Fitting a nanobody to a WYL domain

How does a binder grip a surface where oily side chains sit among polar groups? It must cover the former without burying the latter unpartnered. That is the problem posed by this largely β-strand site on a WYL domain-containing protein from Clostridium sp. BL8.

The target: MYDNYLKTSLEAHKAINIMYMKNSEITQRKIKVLKIRDEDIEAFCYLRHGIRHFRKENILAVEYIQ

The starting nanobody: QVQLVETGGGLVQPGGSLRLSCAASGFTSNIFLSGWARQVPGKGLEWVSYILDNGRIRYQDSVKGRFTISRDNAKSTVYLQMNSLKPEDTAVYYCATILAERVFAPDGFSWGQGTQVTVSS

Folding the sequences together gives this model.
């Protein structure tokens, strides 16, 4: 879905911004992708200050951080 | 500036149906997200459903199978068909949009005034 953005974050060790839906809330999160799976990713989440899992289907938008 | 006007709220008995409409105007760019959130009495604001510019649709689990979101791009209007309504659906329903250039902007959401939906015997 946003595979190029996710791969770039993983391979270049770069943070990206995502718009994410969970538990009836839409939030913006800065993350650095650590592992890409079929249905989810594992990433460091700067908002939560820790490693979190994000379902790919709940990622609404992605942008590179300039 | 974006203006959103909701219509279609009202009082309905449990098991009934309502159709909400949200007409959008005051912009020239594309819409990234159109959707509905609701304010249940005594609780915070929660998302109900949305449609993205790529056609993706999501529903809150509690409304799946009962609510259907749709849009008419020619009219810049989004709809929420609410069937099999329950008392717990009682809330003020707000239409919301994000313009494509506002996706990651602070306060990128534009909101309507809200329309009351009351489900009671």
């Amino acid at each position: 879905m946003y595979d190029n953005y996710l791969k770039t974050s993983l391979e270049a060790h770069k943070a990206i911004n995502i718009m994410y839906m969970k538990n009836s809330e839409i939030t913006q999160r800065k993350i650095k992708v650590l592992k890409i799976r079929d249905e989810d990713i594992e990433a460091f989440c700067y908002l939560r200050h820790g490693i979190r899992h994000f379902r790919k289907e709940n990622i609404l938008a992605v942008e590179y951080i300039q | 500036q974006v203006q959103l006007v909701e219509t279609g709220g009202g009082l309905v008995q449990p098991g009934g149906s309502l159709r909400l409409s949200c007409a959008a105007s005051g912009f020239t760019s594309n819409i990234f997200l159109s959707g509905w959130a609701r304010q249940v009495p005594g609780k915070g604001l929660e998302w109900v459903s949305y449609i993205l510019d790529n056609g993706r649709i999501r529903y809150q689990d509690s409304v799946k199978g009962r609510f259907t979101i749709s849009r008419d791009n020619a009219k810049s209007t989004v709809y929420l068909q609410m069937n099999s309504l329950k008392p717990e659906d009682t809330a003020v329903y707000y239409c919301a949009t994000i313009l494509a250039e506002r996706v990651f902007a602070p306060d990128g959401f534009s909101w309507g005034q809200g329309t009351q939906v009351t489900v009671s015997s």

Residues are numbered sequentially along each chain, not by an antibody scheme. Every structure and outcome here is computed, not measured. Each design mutates the best nanobody so far, the parent, and is compared with it.

Should we expect N54D with V103I to boost binding? Yes, a boost is predicted. In CDR2, Asn54 has no lasting contact, while Asp54 grazes the target's Met1. In CDR3, Ile103 keeps valine's backbone hydrogen bond to the target's Gln28 and adds packing against Met19. The binder's Arg56 also trades a hydrogen bond to the target's Glu57 backbone for bonds to Tyr2 and the Leu60 backbone. We cannot credit either mutation alone, and both enter the parent.

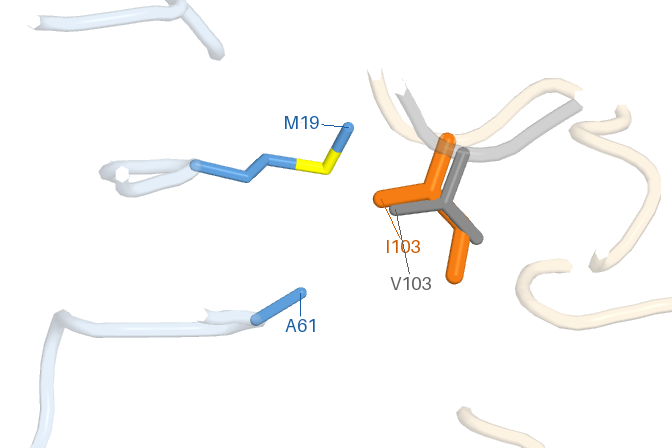
V103I beside the target's Met19 and Ala61, with the old side chain gray, the new one orange and target residues blue. Dashes in these pictures mark polar contacts in a single prediction; only those that persist from model to model count as bonds in the text.

What would you expect F104Y to do? Probably weaken binding. The parent's Phe104, in CDR3, nestles among the target's Asn17, Ile18, Met19, Gln28, Ala61, Val62 and Glu63. With tyrosine, no reliable complex emerges, so perhaps this niche cannot accommodate the added hydroxyl.

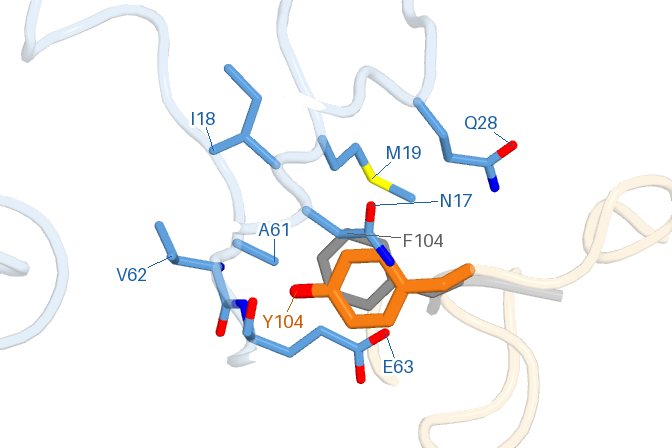
F104Y among the target's Asn17, Ile18, Met19, Gln28, Ala61, Val62 and Glu63.

Can we make A105P without losing binding? No, binding likely drops. Ala105 in CDR3 only brushes the target's Gln28, yet the proline design has no dependable placement. Proline restricts the backbone and might distort the loop that presents Phe104.

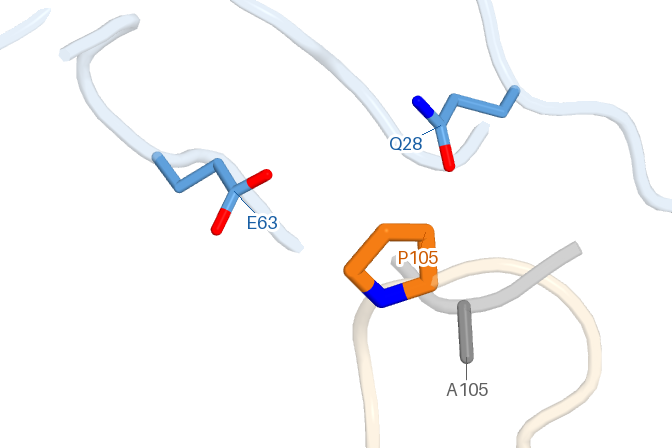
A105P near the target's Gln28 and Glu63.

Would R56W bind any differently from the parent? Yes, far more weakly, by prediction. Arg56 in CDR2 hydrogen-bonds to the target's Tyr2 and the backbone of Ile59 and Leu60. Tryptophan leaves the binding geometry uncertain, plausibly because its rigid ring cannot match arginine's reach and spread of hydrogen-bond donors.

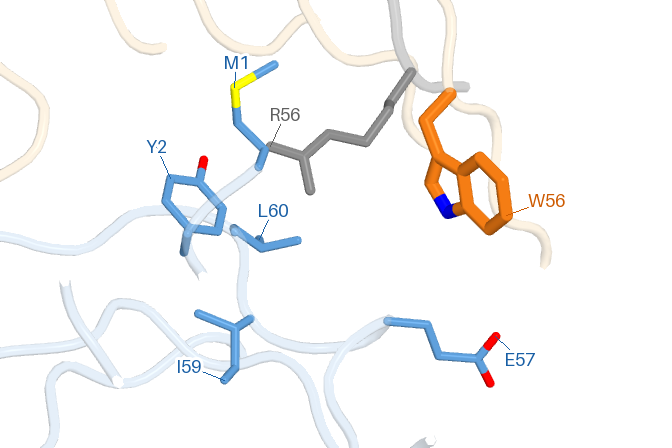
R56W with the target's Met1, Tyr2, Glu57, Ile59 and Leu60.

Should we expect A105S to strengthen binding? No, expect little change. Alanine's faint touch on the target's Gln28 disappears, and serine finds no regular partner. That contact seems dispensable, which suggests proline's trouble lies in its ring. The parent keeps alanine.

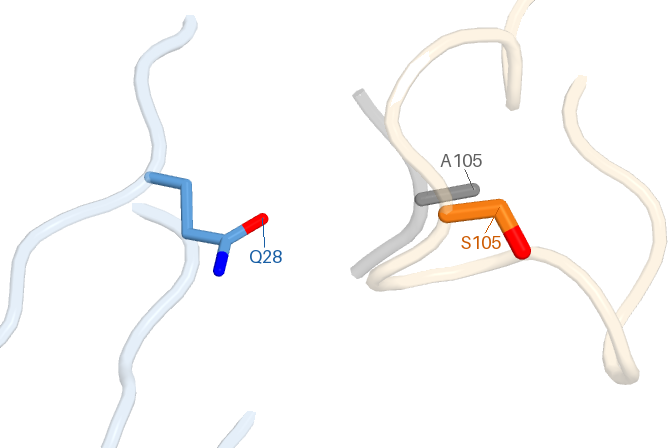
A105S near the target's Gln28.

What might R58F do to binding strength? Probably very little. In CDR2, Arg58 gives up a hydrogen bond to the target's Asn58, and phenylalanine rests against Leu60 instead. The binder's Tyr50 gains the target's Ile26, while framework Trp47 loses Met21. These exchanges appear to cancel, and arginine stays.

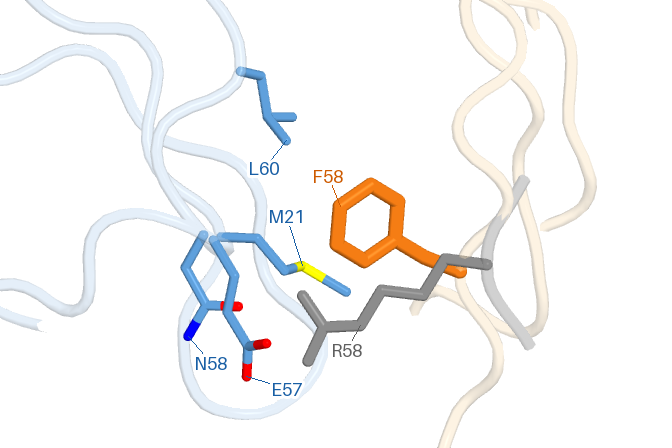
R58F with the target's Met21, Glu57, Asn58 and Leu60.

Can we make R58W without sacrificing binding? Yes, binding should improve. The bond to the target's Asn58 goes again, but tryptophan lies against Met21 and Ser24. The binder's Tyr50 again gains Ile26, and this time Trp47 keeps Met21. The larger ring may cover the methionine in a way phenylalanine does not. Trp58 joins the parent.

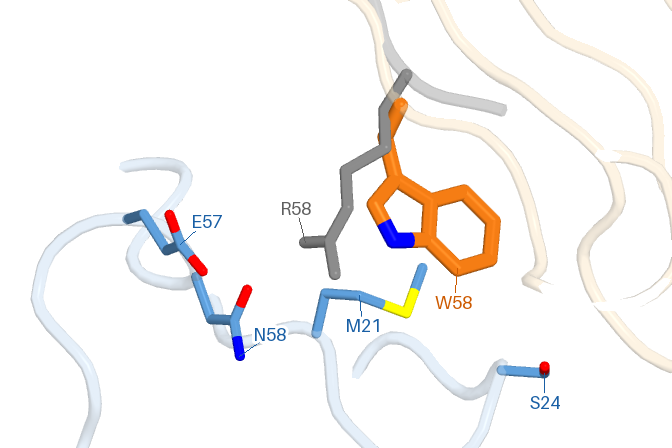
R58W with the target's Met21, Ser24, Glu57 and Asn58.

Would Y50L change how the nanobody binds? Yes, it is predicted to bind more strongly. Tyr50 in CDR2 touches the target's Met21, Ile26 and Leu60, whereas leucine keeps only Met21 and Ile26. Phe32 in CDR1 also loses the target's Leu60. Lost contacts do not explain a gain, though a smaller, wholly nonpolar side chain may fit these oily partners more comfortably. Leu50 is carried forward.

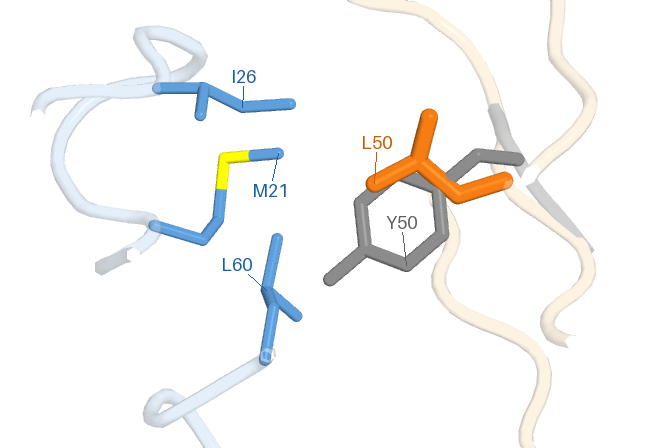
Y50L with the target's Met21, Ile26 and Leu60.

Should we expect a boost from T28I with D107N? No, predicted binding is about the same. Neither position 28 in CDR1 nor 107 in CDR3 engages the target consistently, before or after, so the added hydrophobicity and lost charge apparently go unfelt. Neither mutation is kept.

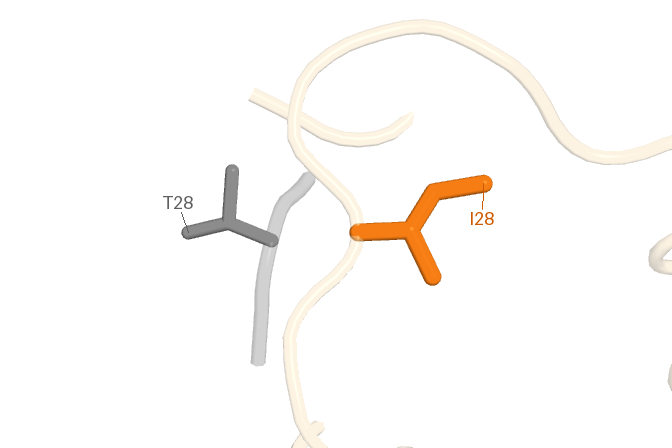
T28I, with no target residue close enough to draw.

What would you expect from T28I alone? Probably no change in binding. Like threonine, isoleucine here has no stable contact with the target, and a greasier side chain presumably earns nothing without a surface to cover. The parent stands.

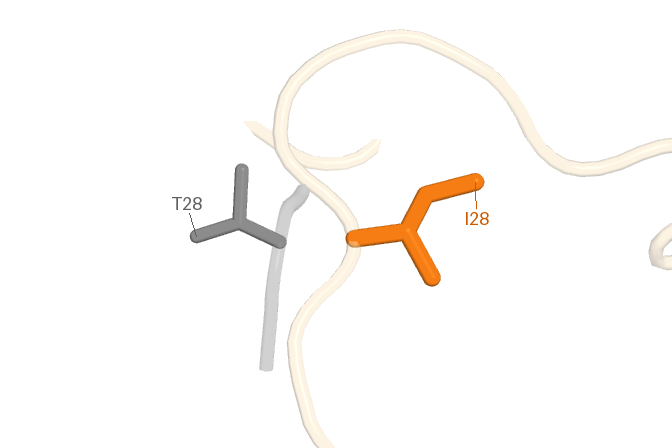
T28I, with the old binder laid onto the new pose and no target residue close enough to draw.

Can we introduce I98Y without harming binding? No, binding likely falls sharply. Both isoleucine and tyrosine at this CDR3 position lean on the target's Met19, and the binder's Leu50 even gains Leu60. The contacts leave the loss unexplained, although a bulky ring with a polar tip may fit poorly here.

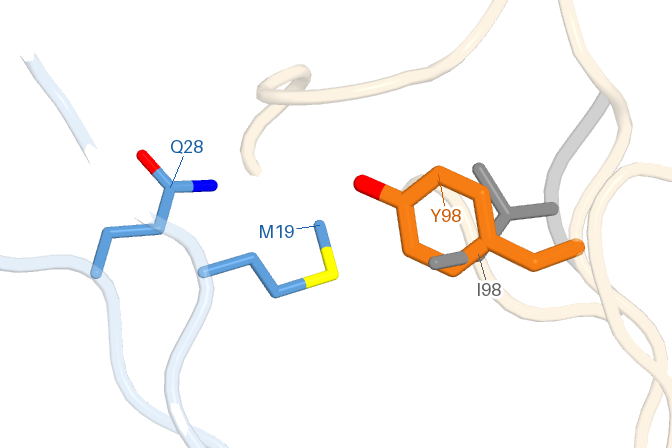
I98Y near the target's Met19 and Gln28.

Would R56W with F104S bind differently from the parent? Yes, much more weakly in the prediction. No trustworthy arrangement is found once the arginine that bonds to the target's Tyr2 and backbone and the ring beside its Met19 are both gone. R56W is already very damaging alone, so we cannot assign serine's share.

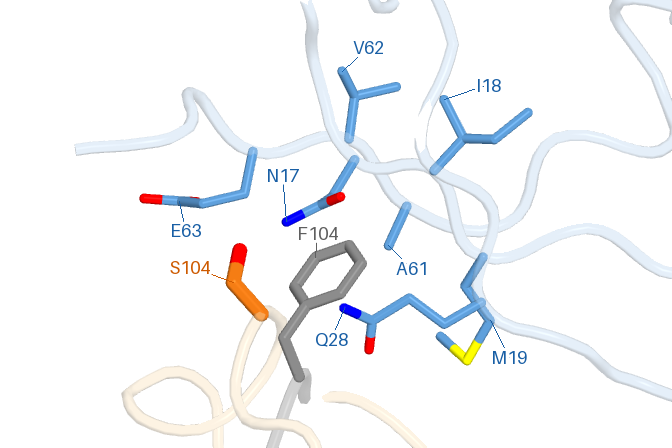
F104S among the target's Asn17, Ile18, Met19, Gln28, Ala61, Val62 and Glu63.

Should we expect I103V, a return to valine, to help? No, expect binding to stay about level. In this parent, either side chain merely skims the target's Met19, Gln28 and Ala61. The extra carbon seems to matter little now, though this does not settle its role in the earlier pair. Isoleucine remains.

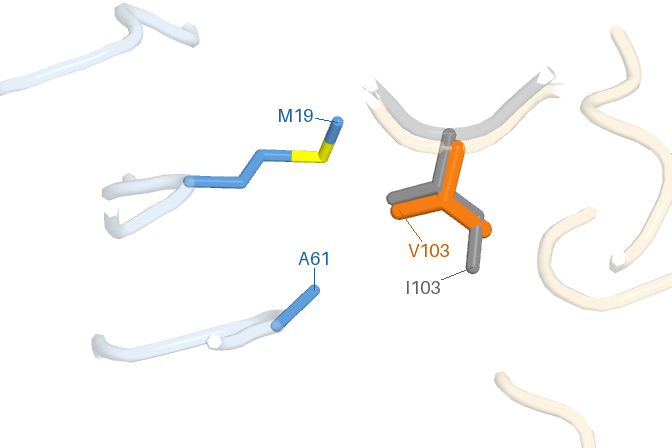
I103V beside the target's Met19 and Ala61.

What would I31V do to binding? Probably nothing. Neither residue at this CDR1 position keeps contact with the target, so trimming a carbon presumably costs no packing. The parent is unchanged.

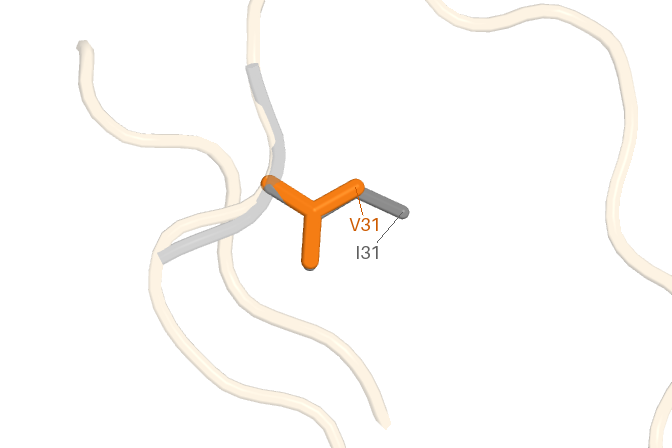
I31V, with no target residue close enough to draw.

Can we make F104G and keep our binding? No, a large drop is predicted. Glycine removes the ring that reaches from the target's Asn17 and Met19 across to Ala61 and Glu63, and the nanobody finds no convincing position. An empty niche and a looser loop could both contribute. Since tyrosine also fares poorly, both size and a nonpolar tip seem to matter.

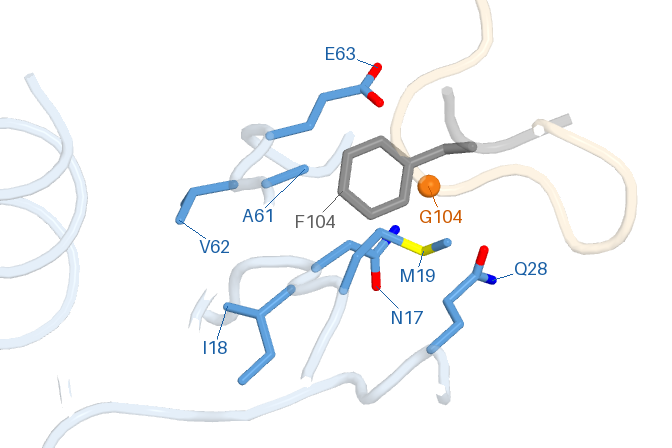
F104G among the target's Asn17, Ile18, Met19, Gln28, Ala61, Val62 and Glu63.

Would R56L with F104H alter binding? Yes, it is expected to be far weaker. Leucine's side chain cannot make arginine's hydrogen bonds to the target's Tyr2, Ile59 and Leu60, and histidine offers a smaller, more polar ring than phenylalanine. The complex cannot be modelled with assurance, and we cannot divide the blame.

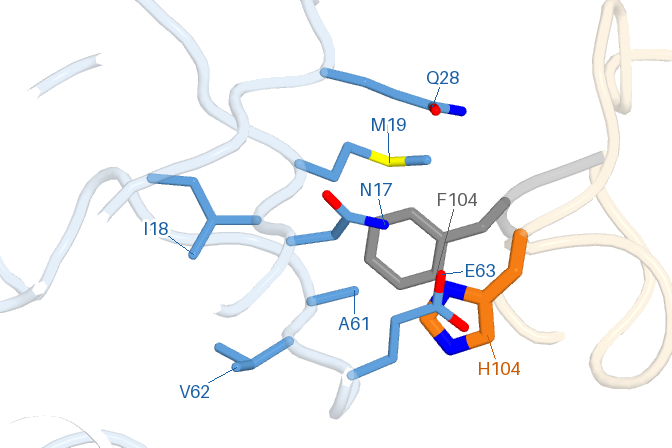
F104H, laid onto the earlier design's pose, among the target's Asn17, Ile18, Met19, Gln28, Ala61, Val62 and Glu63.

Should we expect L52D to boost binding? No, expect a decline. Leu52 in CDR2 covers the target's Leu60, whereas aspartate only grazes Tyr2. The binder's Trp58 gains a hydrogen bond to the target's Asn58, but Leu50 loses Met21 and Ile26, and Arg56 loses Tyr2. A charge beside this oily patch probably unsettles its neighbors.

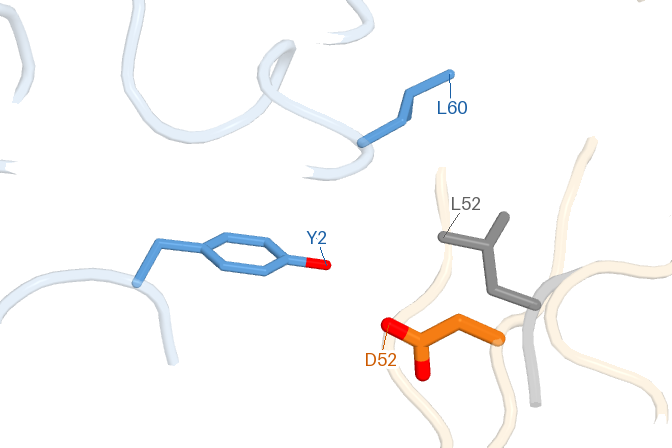
L52D with the target's Tyr2 and Leu60.

The best design overall carries Y50L, N54D, R58W and V103I. It is predicted to bind far better than the starting nanobody, although its modelled interface is only moderately certain.

Its sequence: QVQLVETGGGLVQPGGSLRLSCAASGFTSNIFLSGWARQVPGKGLEWVSLILDDGRIWYQDSVKGRFTISRDNAKSTVYLQMNSLKPEDTAVYYCATILAERIFAPDGFSWGQGTQVTVSS

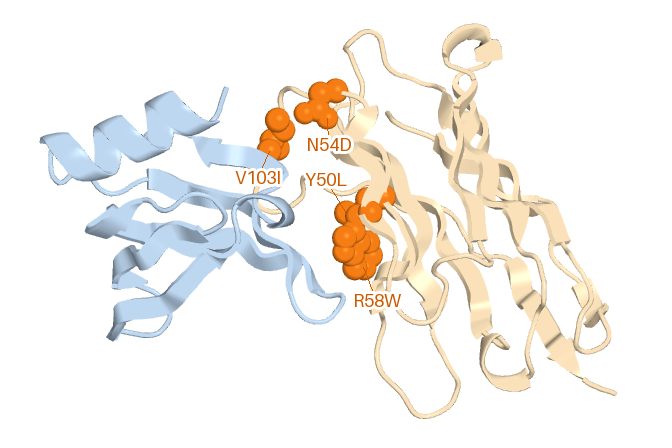
The whole final complex, with the target pale blue, the binder pale orange and side chains that differ from the start as orange spheres.

So what does this target want? The predictions favor phenylalanine at binder position 104, in the niche around the target's Met19 and Ala61, and arginine at 56, bonding to Tyr2 and the Ile59 and Leu60 backbone. They favor nonpolar cover of the right size: Leu50 on the target's Met21 and Ile26, Trp58 on Met21 and Ser24, Leu52 on Leu60, and Ile98 on Met19. Untested but also in contact are the binder's Phe32 on Ala61, Phe109 on Ile26, and Trp47, which spans Met21 and Ser24 to Ile26 and makes a backbone hydrogen bond with Ser24.

The binder tolerates the mutations tried at 28, 31, 103 and 107, and serine at 105. The predictions argue against replacing Phe104 or Arg56, and against tyrosine at 98, proline at 105 or a negative charge at 52.